User: ParE, a plasmid stabilization system protein from Chitinophagaceae, presents a largely helical site where nonpolar side chains lie among amides and charged groups. How can a nanobody cover the greasy parts while satisfying their polar neighbours?

Target: MAYKIIYKKRFQKRLFKLLDYLKSAWGEEVADEFIIRLQKRLQTLSKQPYIGAPSSVIKPVRSILITKHNRLYYRIKDDTIEVLNMYDTRRHPRKSIYL

Starting nanobody: DVQLVESGGGSVQAGGSLRLSCAASGKTFDIFLMGWFRQAPGKEREGVAAGFVRVSRTYYADSVKGRFTVSLDNAENTVYLQMNSLKPEDTALYYCAALVNFNTYVLDPEIYDYWGQGTQVTVSS

Predicted structure:
């Protein structure tokens, strides 16, 4: 059975910013490819919620790569996946409240 | 809140074309997706076409691919549905919908937050 996914506002805000950045810096095709990749990863996550790497700092939090530069952070609560946020993988660990 | 107003419905013979419009007003800044849905008598509402407002990625039901084109005018907060090569089975009440939250099931009517009143499309053989 696939898990229901809900998306927290922090994730949605960062997704908006990333899409605007990708579109302006790299063009619409790159932004479209990111959305396609994100949809595929979320589909996989809904069927296999435990594939993400567990956080060593905040125990219920897990993460997966969307691209080599963007990591999605989520937690599993009952039958639901809560997508919490998304960060650039090159950022200093102290900038992510989940690492 | 978001208000959605559809227009452009009507009657056409099979093989014909129609263009639907949907104007969004109100708090439109947060819209992630806009889409078109349809409901024929005795059937459930189904997704037809949808697009992300901030990117050019669009989605279509298999039954309309190659015949219908969804497009968005972000400056006017308007979504269009160009329907070509219309068939009698396309006859339905067509609804515009908007989603202010992110989701990946873009053709599922149950995820959409706001709905228009619908515009009738009738395709005669």
């Amino acid at each position: 059975m696939a898990y229901k996914i809900i998306y927290k506002k922090r994730f949605q805000k960062r997704l908006f910013k990333l899409l605007d950045y990708l579109k302006s810096a790299w063009g619409e095709e790159v932004a479209d490819e990111f959305i396609i990749r994100l949809q595929k990863r979320l589909q996989t996550l809904s069927k296999q919620p435990y594939i993400g790497a567990p956080s060593s700092v905040i125990k219920p939090v897990r993460s997966i790569l969307i691209t080599k530069h963007n990591r999605l952070y989520y937690r599993i609560k009952d039958d639901t996946i809560e997508v919490l946020n998304m960060y650039d993988t090159r950022r200093h660990p102290r900038k992510s409240i989940y690492l | 809140d978001v208000q959605l107003v559809e227009s452009g419905g009507g009657s056409v013979q099979a093989g014909g074309s129609l263009r639907l419009s949907c104007a969004a007003s109100g708090k439109t800044f947060d819209i992630f997706l806009m889409g078109w849905f349809r409901q024929a008598p005795g059937k459930e509402r189904e997704g037809v076409a949808a697009g992300f407002v901030r990117v050019s990625r669009t989605y279509y039901a298999d039954s309309v691919k190659g015949r219908f084109t969804v497009s968005l005018d972000n400056a006017e907060n308007t979504v269009y549905l160009q329907m070509n090569s219309l068939k009698p089975e396309d006859t339905a009440l067509y609804y515009c919908a908007a989603l202010v939250n992110f989701n990946t099931y873009v053709l599922d009517p149950e995820i959409y937050d706001y709905w228009g009143q619908g515009t009738q499309v009738t395709v005669s053989s």

Model: All structures and outcomes here are computed predictions rather than measurements. Numbering runs sequentially along each chain, not by an antibody scheme.

At the start, binder F32 in CDR1 lies against target Q12, L15 and F16. CDR2 reaches residues including target D32, I35 and Q39, while binder F102 in CDR3 sits among target Y7, F11, Q12, L15, L38 and L42.

User: Is it true that F52W in the binder would leave predicted binding unaffected?

Model: No, binding is predicted to rise, and the mutation is kept. Both rings at this CDR2 position rest on target I35. Nearby, binder R54 picks up target L19 and loses a backbone hydrogen bond to target K23. The larger indole may cover the nonpolar surface more fully.

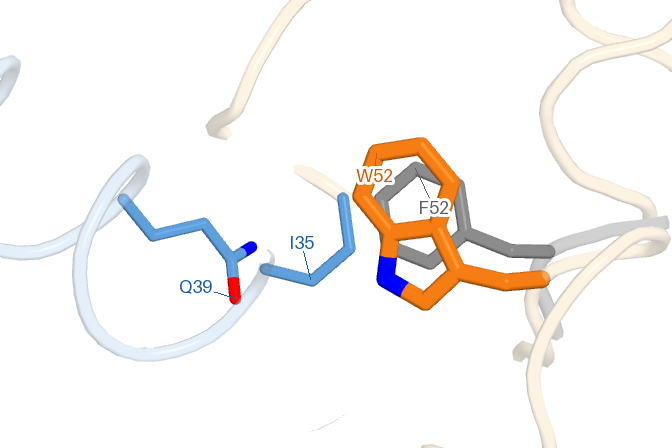
F52W beside target I35 and Q39, with the old side chain gray, the new one orange and target residues blue. The close-ups each come from a single predicted structure, whose polar contacts are dashed; the description keeps to bonds found in a majority of the models.

User: In what direction, if any, would F32W move binding?

Model: Upward in the prediction, so W32 joins W52. This CDR1 residue still lies against target Q12, L15 and F16, and adds a hydrogen bond to Q12. Tryptophan pairs an aromatic face with an NH donor, which plausibly suits a greasy patch bordered by an amide.

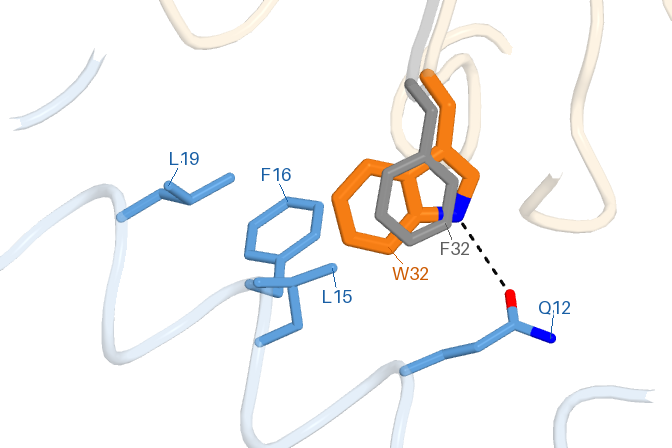
F32W with target Q12, L15, F16 and L19.

User: Does F102L hurt binding?

Model: Yes, predicted binding suffers badly, and F102 stays. Leucine holds on to target Y7 and Q12 but loses target F11, L15 and L38. Although still hydrophobic, it seems too small to span the space between the helices as the ring does.

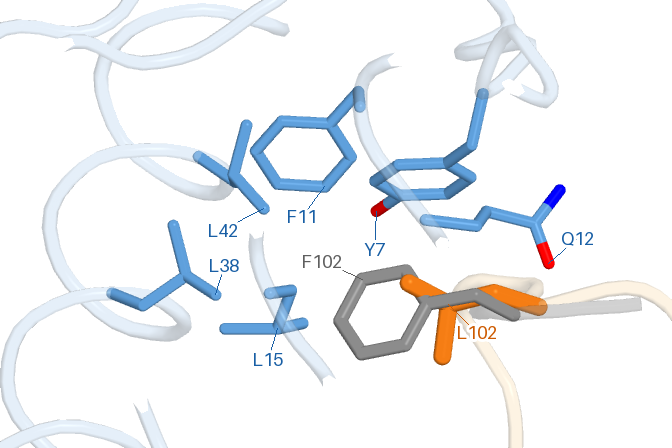
F102L among target Y7, F11, Q12, L15, L38 and L42.

User: Does the S56D mutant bind more tightly than the best design so far?

Model: No, modelled binding is weaker, so serine remains. Binder S56 in CDR2 hydrogen-bonds to target E28 and has backbone hydrogen bonds with target E28 and D32. Aspartate only grazes them, probably because it brings a negative charge up against these acids.

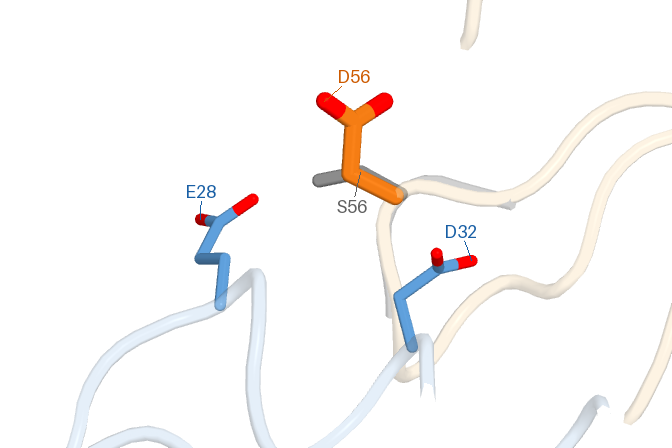
S56D near target E28 and D32.

User: Quick check on F29Y, R57K and Y59P together: gain, loss, or wash?

Model: A large predicted loss, and the set is dropped. In CDR2, binder Y59 rests against and hydrogen-bonds to target Q39, whereas proline has no stable contact. Binder K57 loses arginine's hold on target D32 and I36, and position 29 stays peripheral. Proline removes the phenol and might distort the backbone, but this mutant cannot isolate its effect.

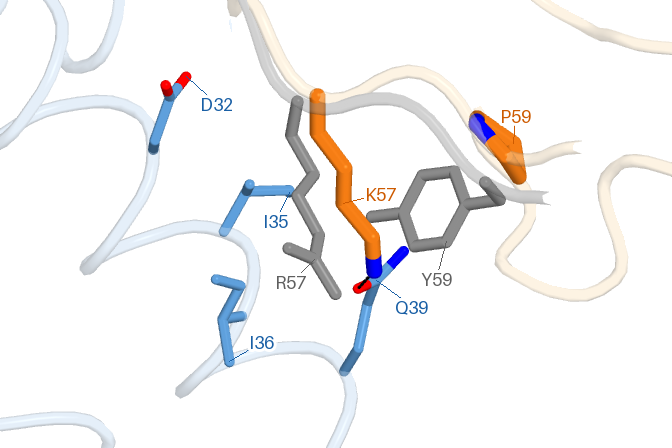
R57K and Y59P with target D32, I35, I36 and Q39.

User: Would combining V55Y, S56Y and F102M leave binding unaffected?

Model: No, expected binding drops sharply, and none is kept. The mutant cannot be placed reliably, so its contacts are unknown. Beforehand, binder V55 fits against target L19, A31 and I35, S56 bonds to the acids, and F102 bridges the helices. Crowding in CDR2 and loss of the CDR3 ring could both contribute.

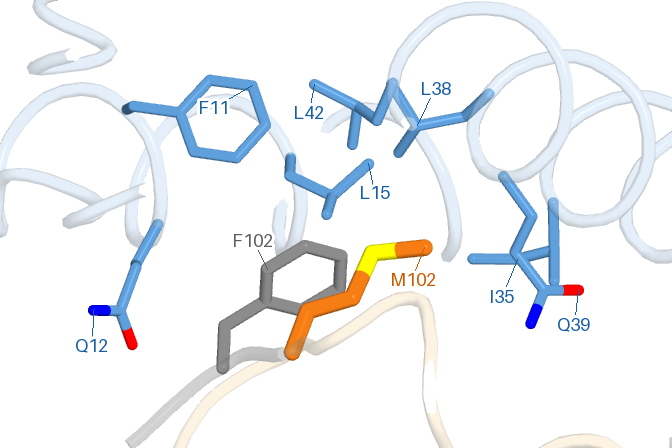
F102M, with the mutant laid onto the earlier design's pose, amid target F11, L15, I35 and L38.

User: Which way, if any, would T104W move binding?

Model: Steeply downward in the prediction, so it is set aside. Tryptophan at this CDR3 position reaches target L38 and L42 but gives up threonine's backbone hydrogen bond to target Q39. Binder Y59 also stops resting on that glutamine, and binder R57 loses its bond to target D32. The bulky ring may unsettle the surrounding fit.

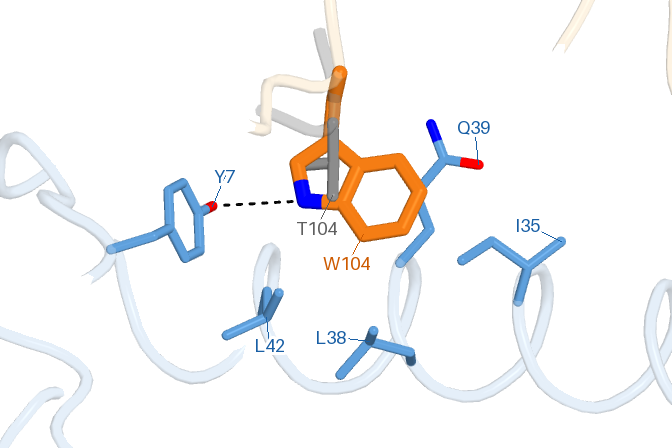
T104W beside target Y7, I35, L38, Q39 and L42.

User: Does W32I hurt binding?

Model: Yes, it lowers computed binding, and W32 stays. Isoleucine still touches target Q12 and F16, but the contact with target L15 and the side chain's hydrogen bond to Q12 disappear. New contacts from CDR3 apparently do not make up for the indole's breadth and donor.

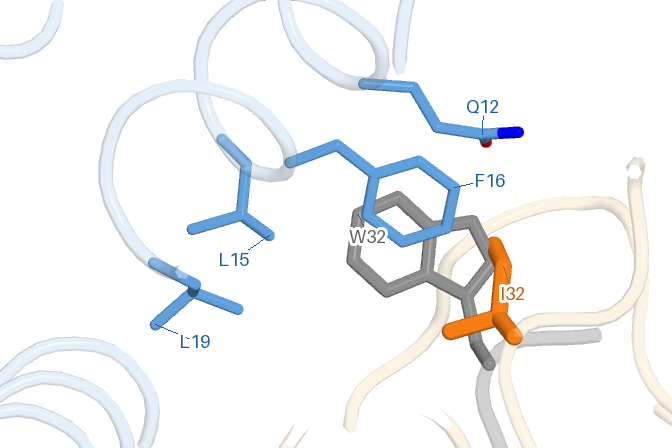
W32I with target Q12, L15, F16 and L19.

User: Does the T104I mutant bind more tightly than the best design so far?

Model: Yes, it is predicted to bind more tightly, and I104 is carried forward with W32 and W52. It preserves the packing and backbone hydrogen bond with target Q39 while extending to target L42 and Q43. Isoleucine branches like threonine but offers more hydrocarbon, a likely match for the target leucine.

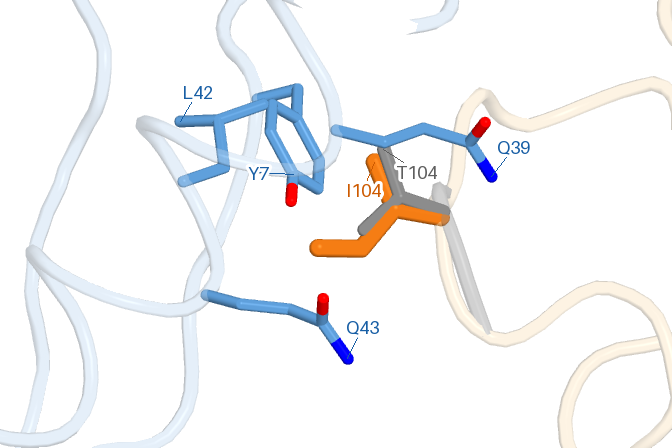
T104I beside target Y7, Q39, L42 and Q43.

User: Now S56D with I104 in place: gain, loss, or wash?

Model: A predicted loss, this time a large one, so S56 stays. Its hydrogen bonds to target E28 and D32 vanish again, and neighbouring binder R57 loses its backbone bond to D32. Seeing this in both backgrounds supports charge repulsion as the explanation.

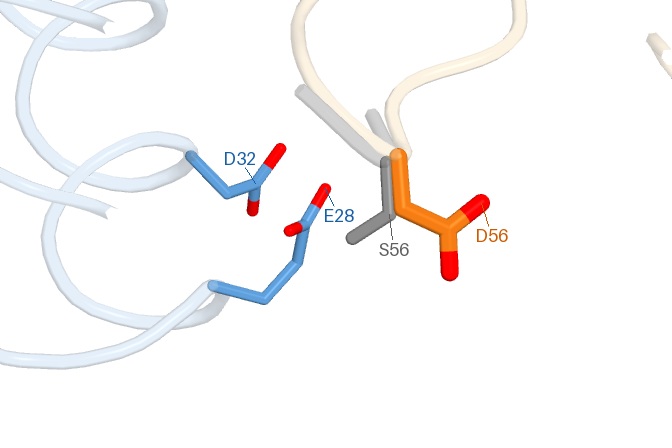
S56D in the I104 background, near target E28 and D32.

User: Is it true that V106N would leave binding unaffected?

Model: No, modelled binding drops, and valine is retained. Binder V106 in CDR3 only brushes target Q39, while asparagine hydrogen-bonds to it. However, binder W52 loses its packing on that glutamine, and binder I104 its backbone bond to it. The new bond may compete with existing partners.

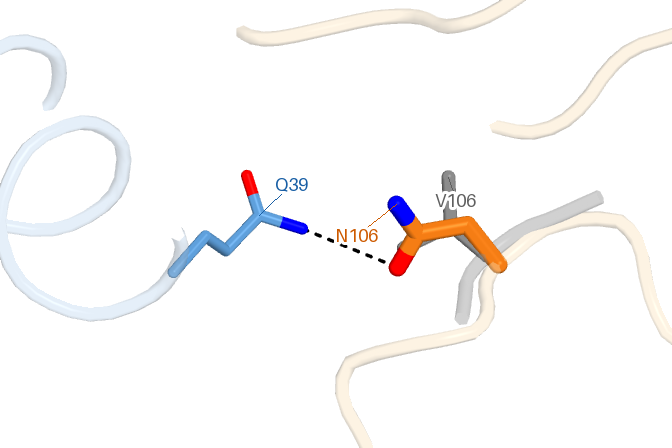
V106N next to target Q39.

User: In what direction, if any, would I104P move binding?

Model: Downward, as computed, so I104 remains. Proline keeps target Q39 and L42, including the backbone bond to Q39, and trades target Q43 for Y7. These similar contacts do not clearly explain the decline, though proline's rigidity might strain the loop.

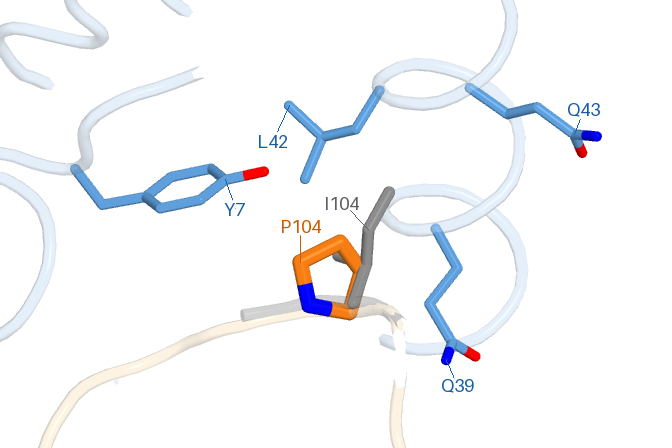
I104P with target Y7, Q39, L42 and Q43.

User: Does the combination of W32D, W52H and Y59F hurt binding?

Model: Yes, severely in the prediction, and it is discarded. Binder D32 retains only target F16, placing a charge by a greasy patch. Binder H52 hydrogen-bonds to target Q39 but leaves target I35, and binder F59 lacks the hydroxyl that bonds to Q39. Each is a plausible cost, but their shares cannot be separated.

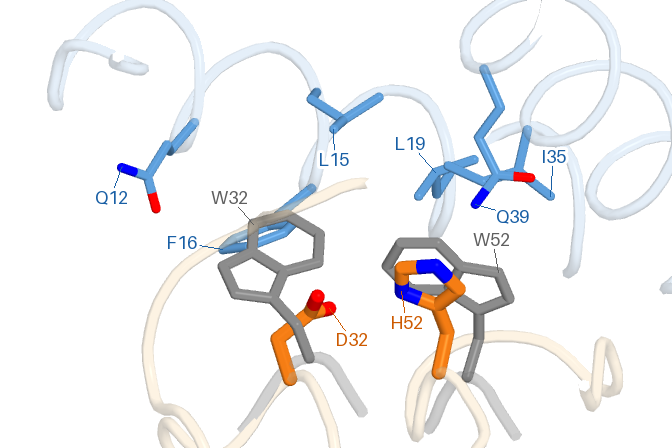
W32D and W52H with target Q12, L15, F16, L19, I35 and Q39.

User: Does the I104K mutant bind more tightly than the best design so far?

Model: No, predicted binding is far weaker, and isoleucine stays. Lysine loses target Q39 and L42 and scarcely reaches Q43. Binder F102 also loses target F11 and its backbone bond to target Q12. A charged side chain is costly to bury, which may shift the loop.

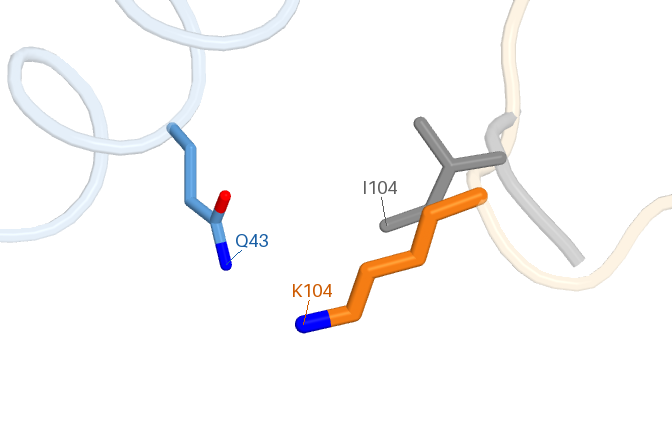
I104K near target Q43, with the old binder laid onto the new pose.

User: Quick check on F29D, R57K and L99A: gain, loss, or wash?

Model: A predicted gain, and all three are carried forward. Binder K57 keeps the backbone bond to target D32 and contact with I36, and lies against target D32 in place of I35. Lysine suits an acidic neighbour, but so does arginine. Binder D29 in CDR1 and A99 in CDR3 have no lasting target contact.

Elsewhere, binder W32 gains target L19 and binder N101 bonds to target Q12, while binder R54 loses its salt bridge with target D20. The loops may settle differently, but no single mutation can take the credit.

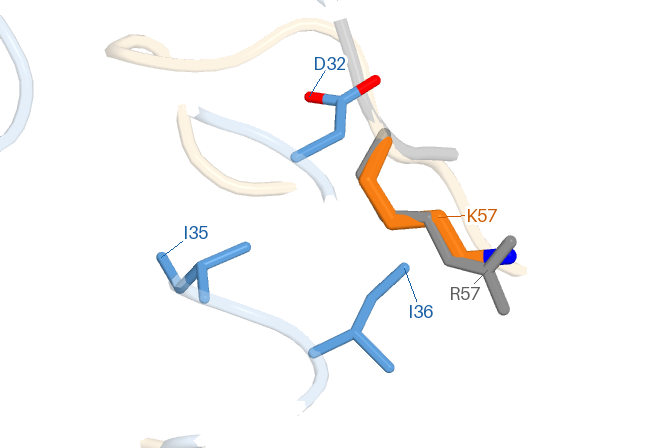
R57K beside target D32, I35 and I36.

User: Is it true that E110D would leave binding unaffected?

Model: Yes, expected binding is essentially unchanged, and E110 is retained. Neither acid at this CDR3 position steadily touches the target, so shortening the side chain while keeping its charge presumably matters little.

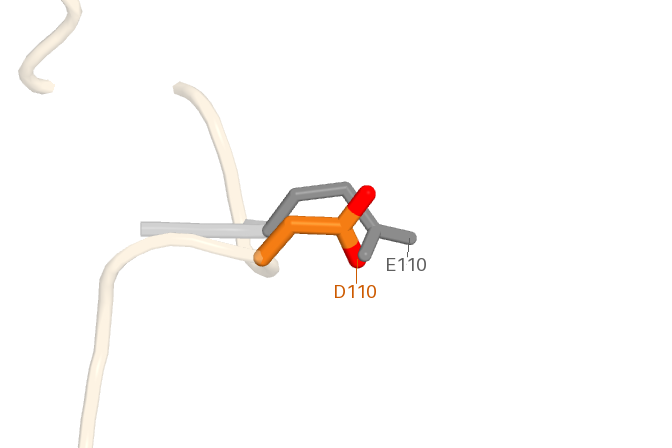
E110D, with no target residue close enough to be drawn.

User: Which way, if any, would R54Y, N101G and F102N together move binding?

Model: Far downward in the prediction, so none is adopted. No dependable placement emerges, leaving only the old contacts to reason from. Binder R54 lies along target F16 and L19, binder N101 hydrogen-bonds to target K9 and Q12, and binder F102 fills the nonpolar cluster. Harm from losing that ring would agree with F102L, though the other mutations may contribute.

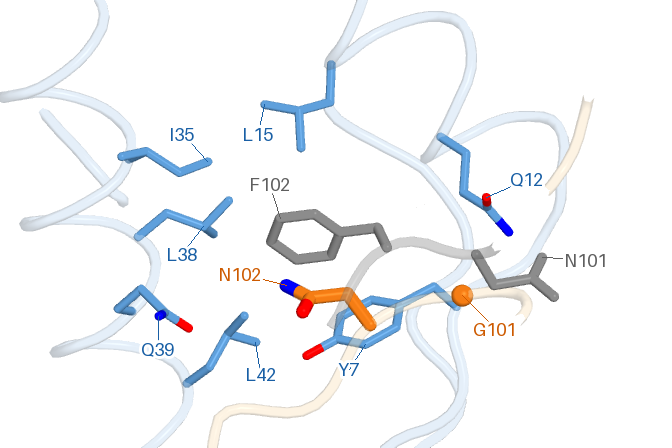
F102N and N101G with target Y7, Q12, L15, I35, L38, Q39 and L42.

User: Does I104F hurt binding?

Model: Yes, computed binding falls greatly, and I104 stays. Phenylalanine still touches target Q39 and L42 and adds I35 and L38, but loses target Q43 and the backbone bond to Q39. Binder W32, W52 and V55 also lose contact with target L19, Q39 and I35, respectively. As with tryptophan, an aromatic ring here seems to disturb the wider interface.

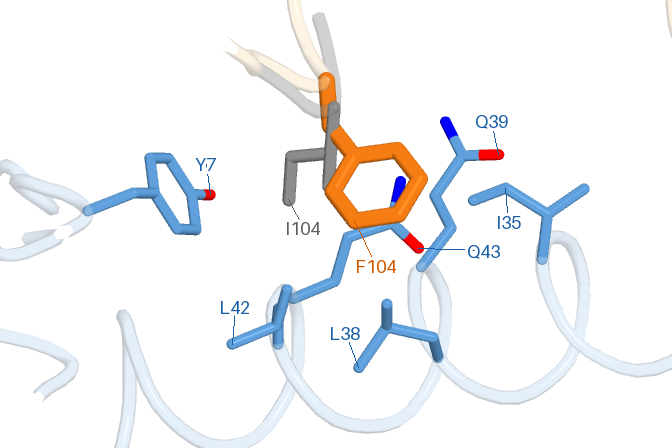
I104F among target Y7, I35, L38, Q39, L42 and Q43.

User: Which design comes out best overall?

Model: The one carrying F29D, F32W, F52W, R57K, L99A and T104I. It is predicted to bind far better than the starting nanobody, and its interface is modelled with confidence.

Its sequence: DVQLVESGGGSVQAGGSLRLSCAASGKTDDIWLMGWFRQAPGKEREGVAAGWVRVSKTYYADSVKGRFTVSLDNAENTVYLQMNSLKPEDTALYYCAAAVNFNIYVLDPEIYDYWGQGTQVTVSS

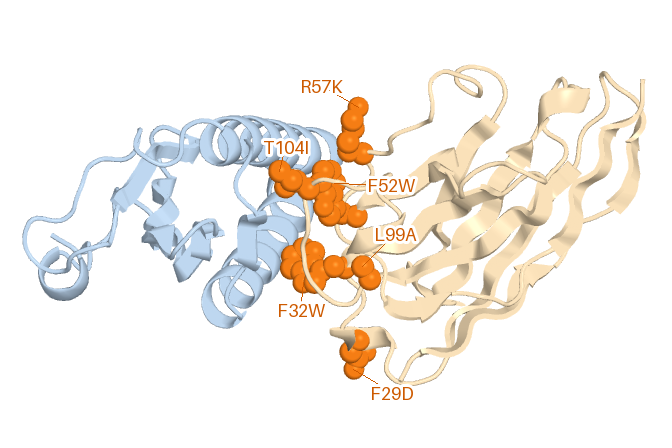
The whole final complex, with the target pale blue, the binder pale orange and side chains that differ from the start as orange spheres.

User: What does this target want from a binder?

Model: The predictions favor aromatic rings at particular binder positions: F102 between the helices, W32 across target Q12, L15, F16 and L19, and W52 on target I35 and Q39. At binder position 104 they favor a moderate, branched hydrocarbon, with isoleucine covering target Q39, L42 and Q43.

Around that core, the favored design sets binder R54 and V55 against target L19 and supplies polar partners: binder S56 for target E28 and D32, binder K57 for target D32, binder Y59 for target Q39, and binder N101 for target K9 and Q12. Of these, only S56 is examined on its own.

The predictions argue against aspartate at binder position 56, smaller aliphatic residues at 32 or 102, and aromatics, lysine or proline at 104. They also caution against adding a contact at the expense of existing ones, as binder N106 does at target Q39.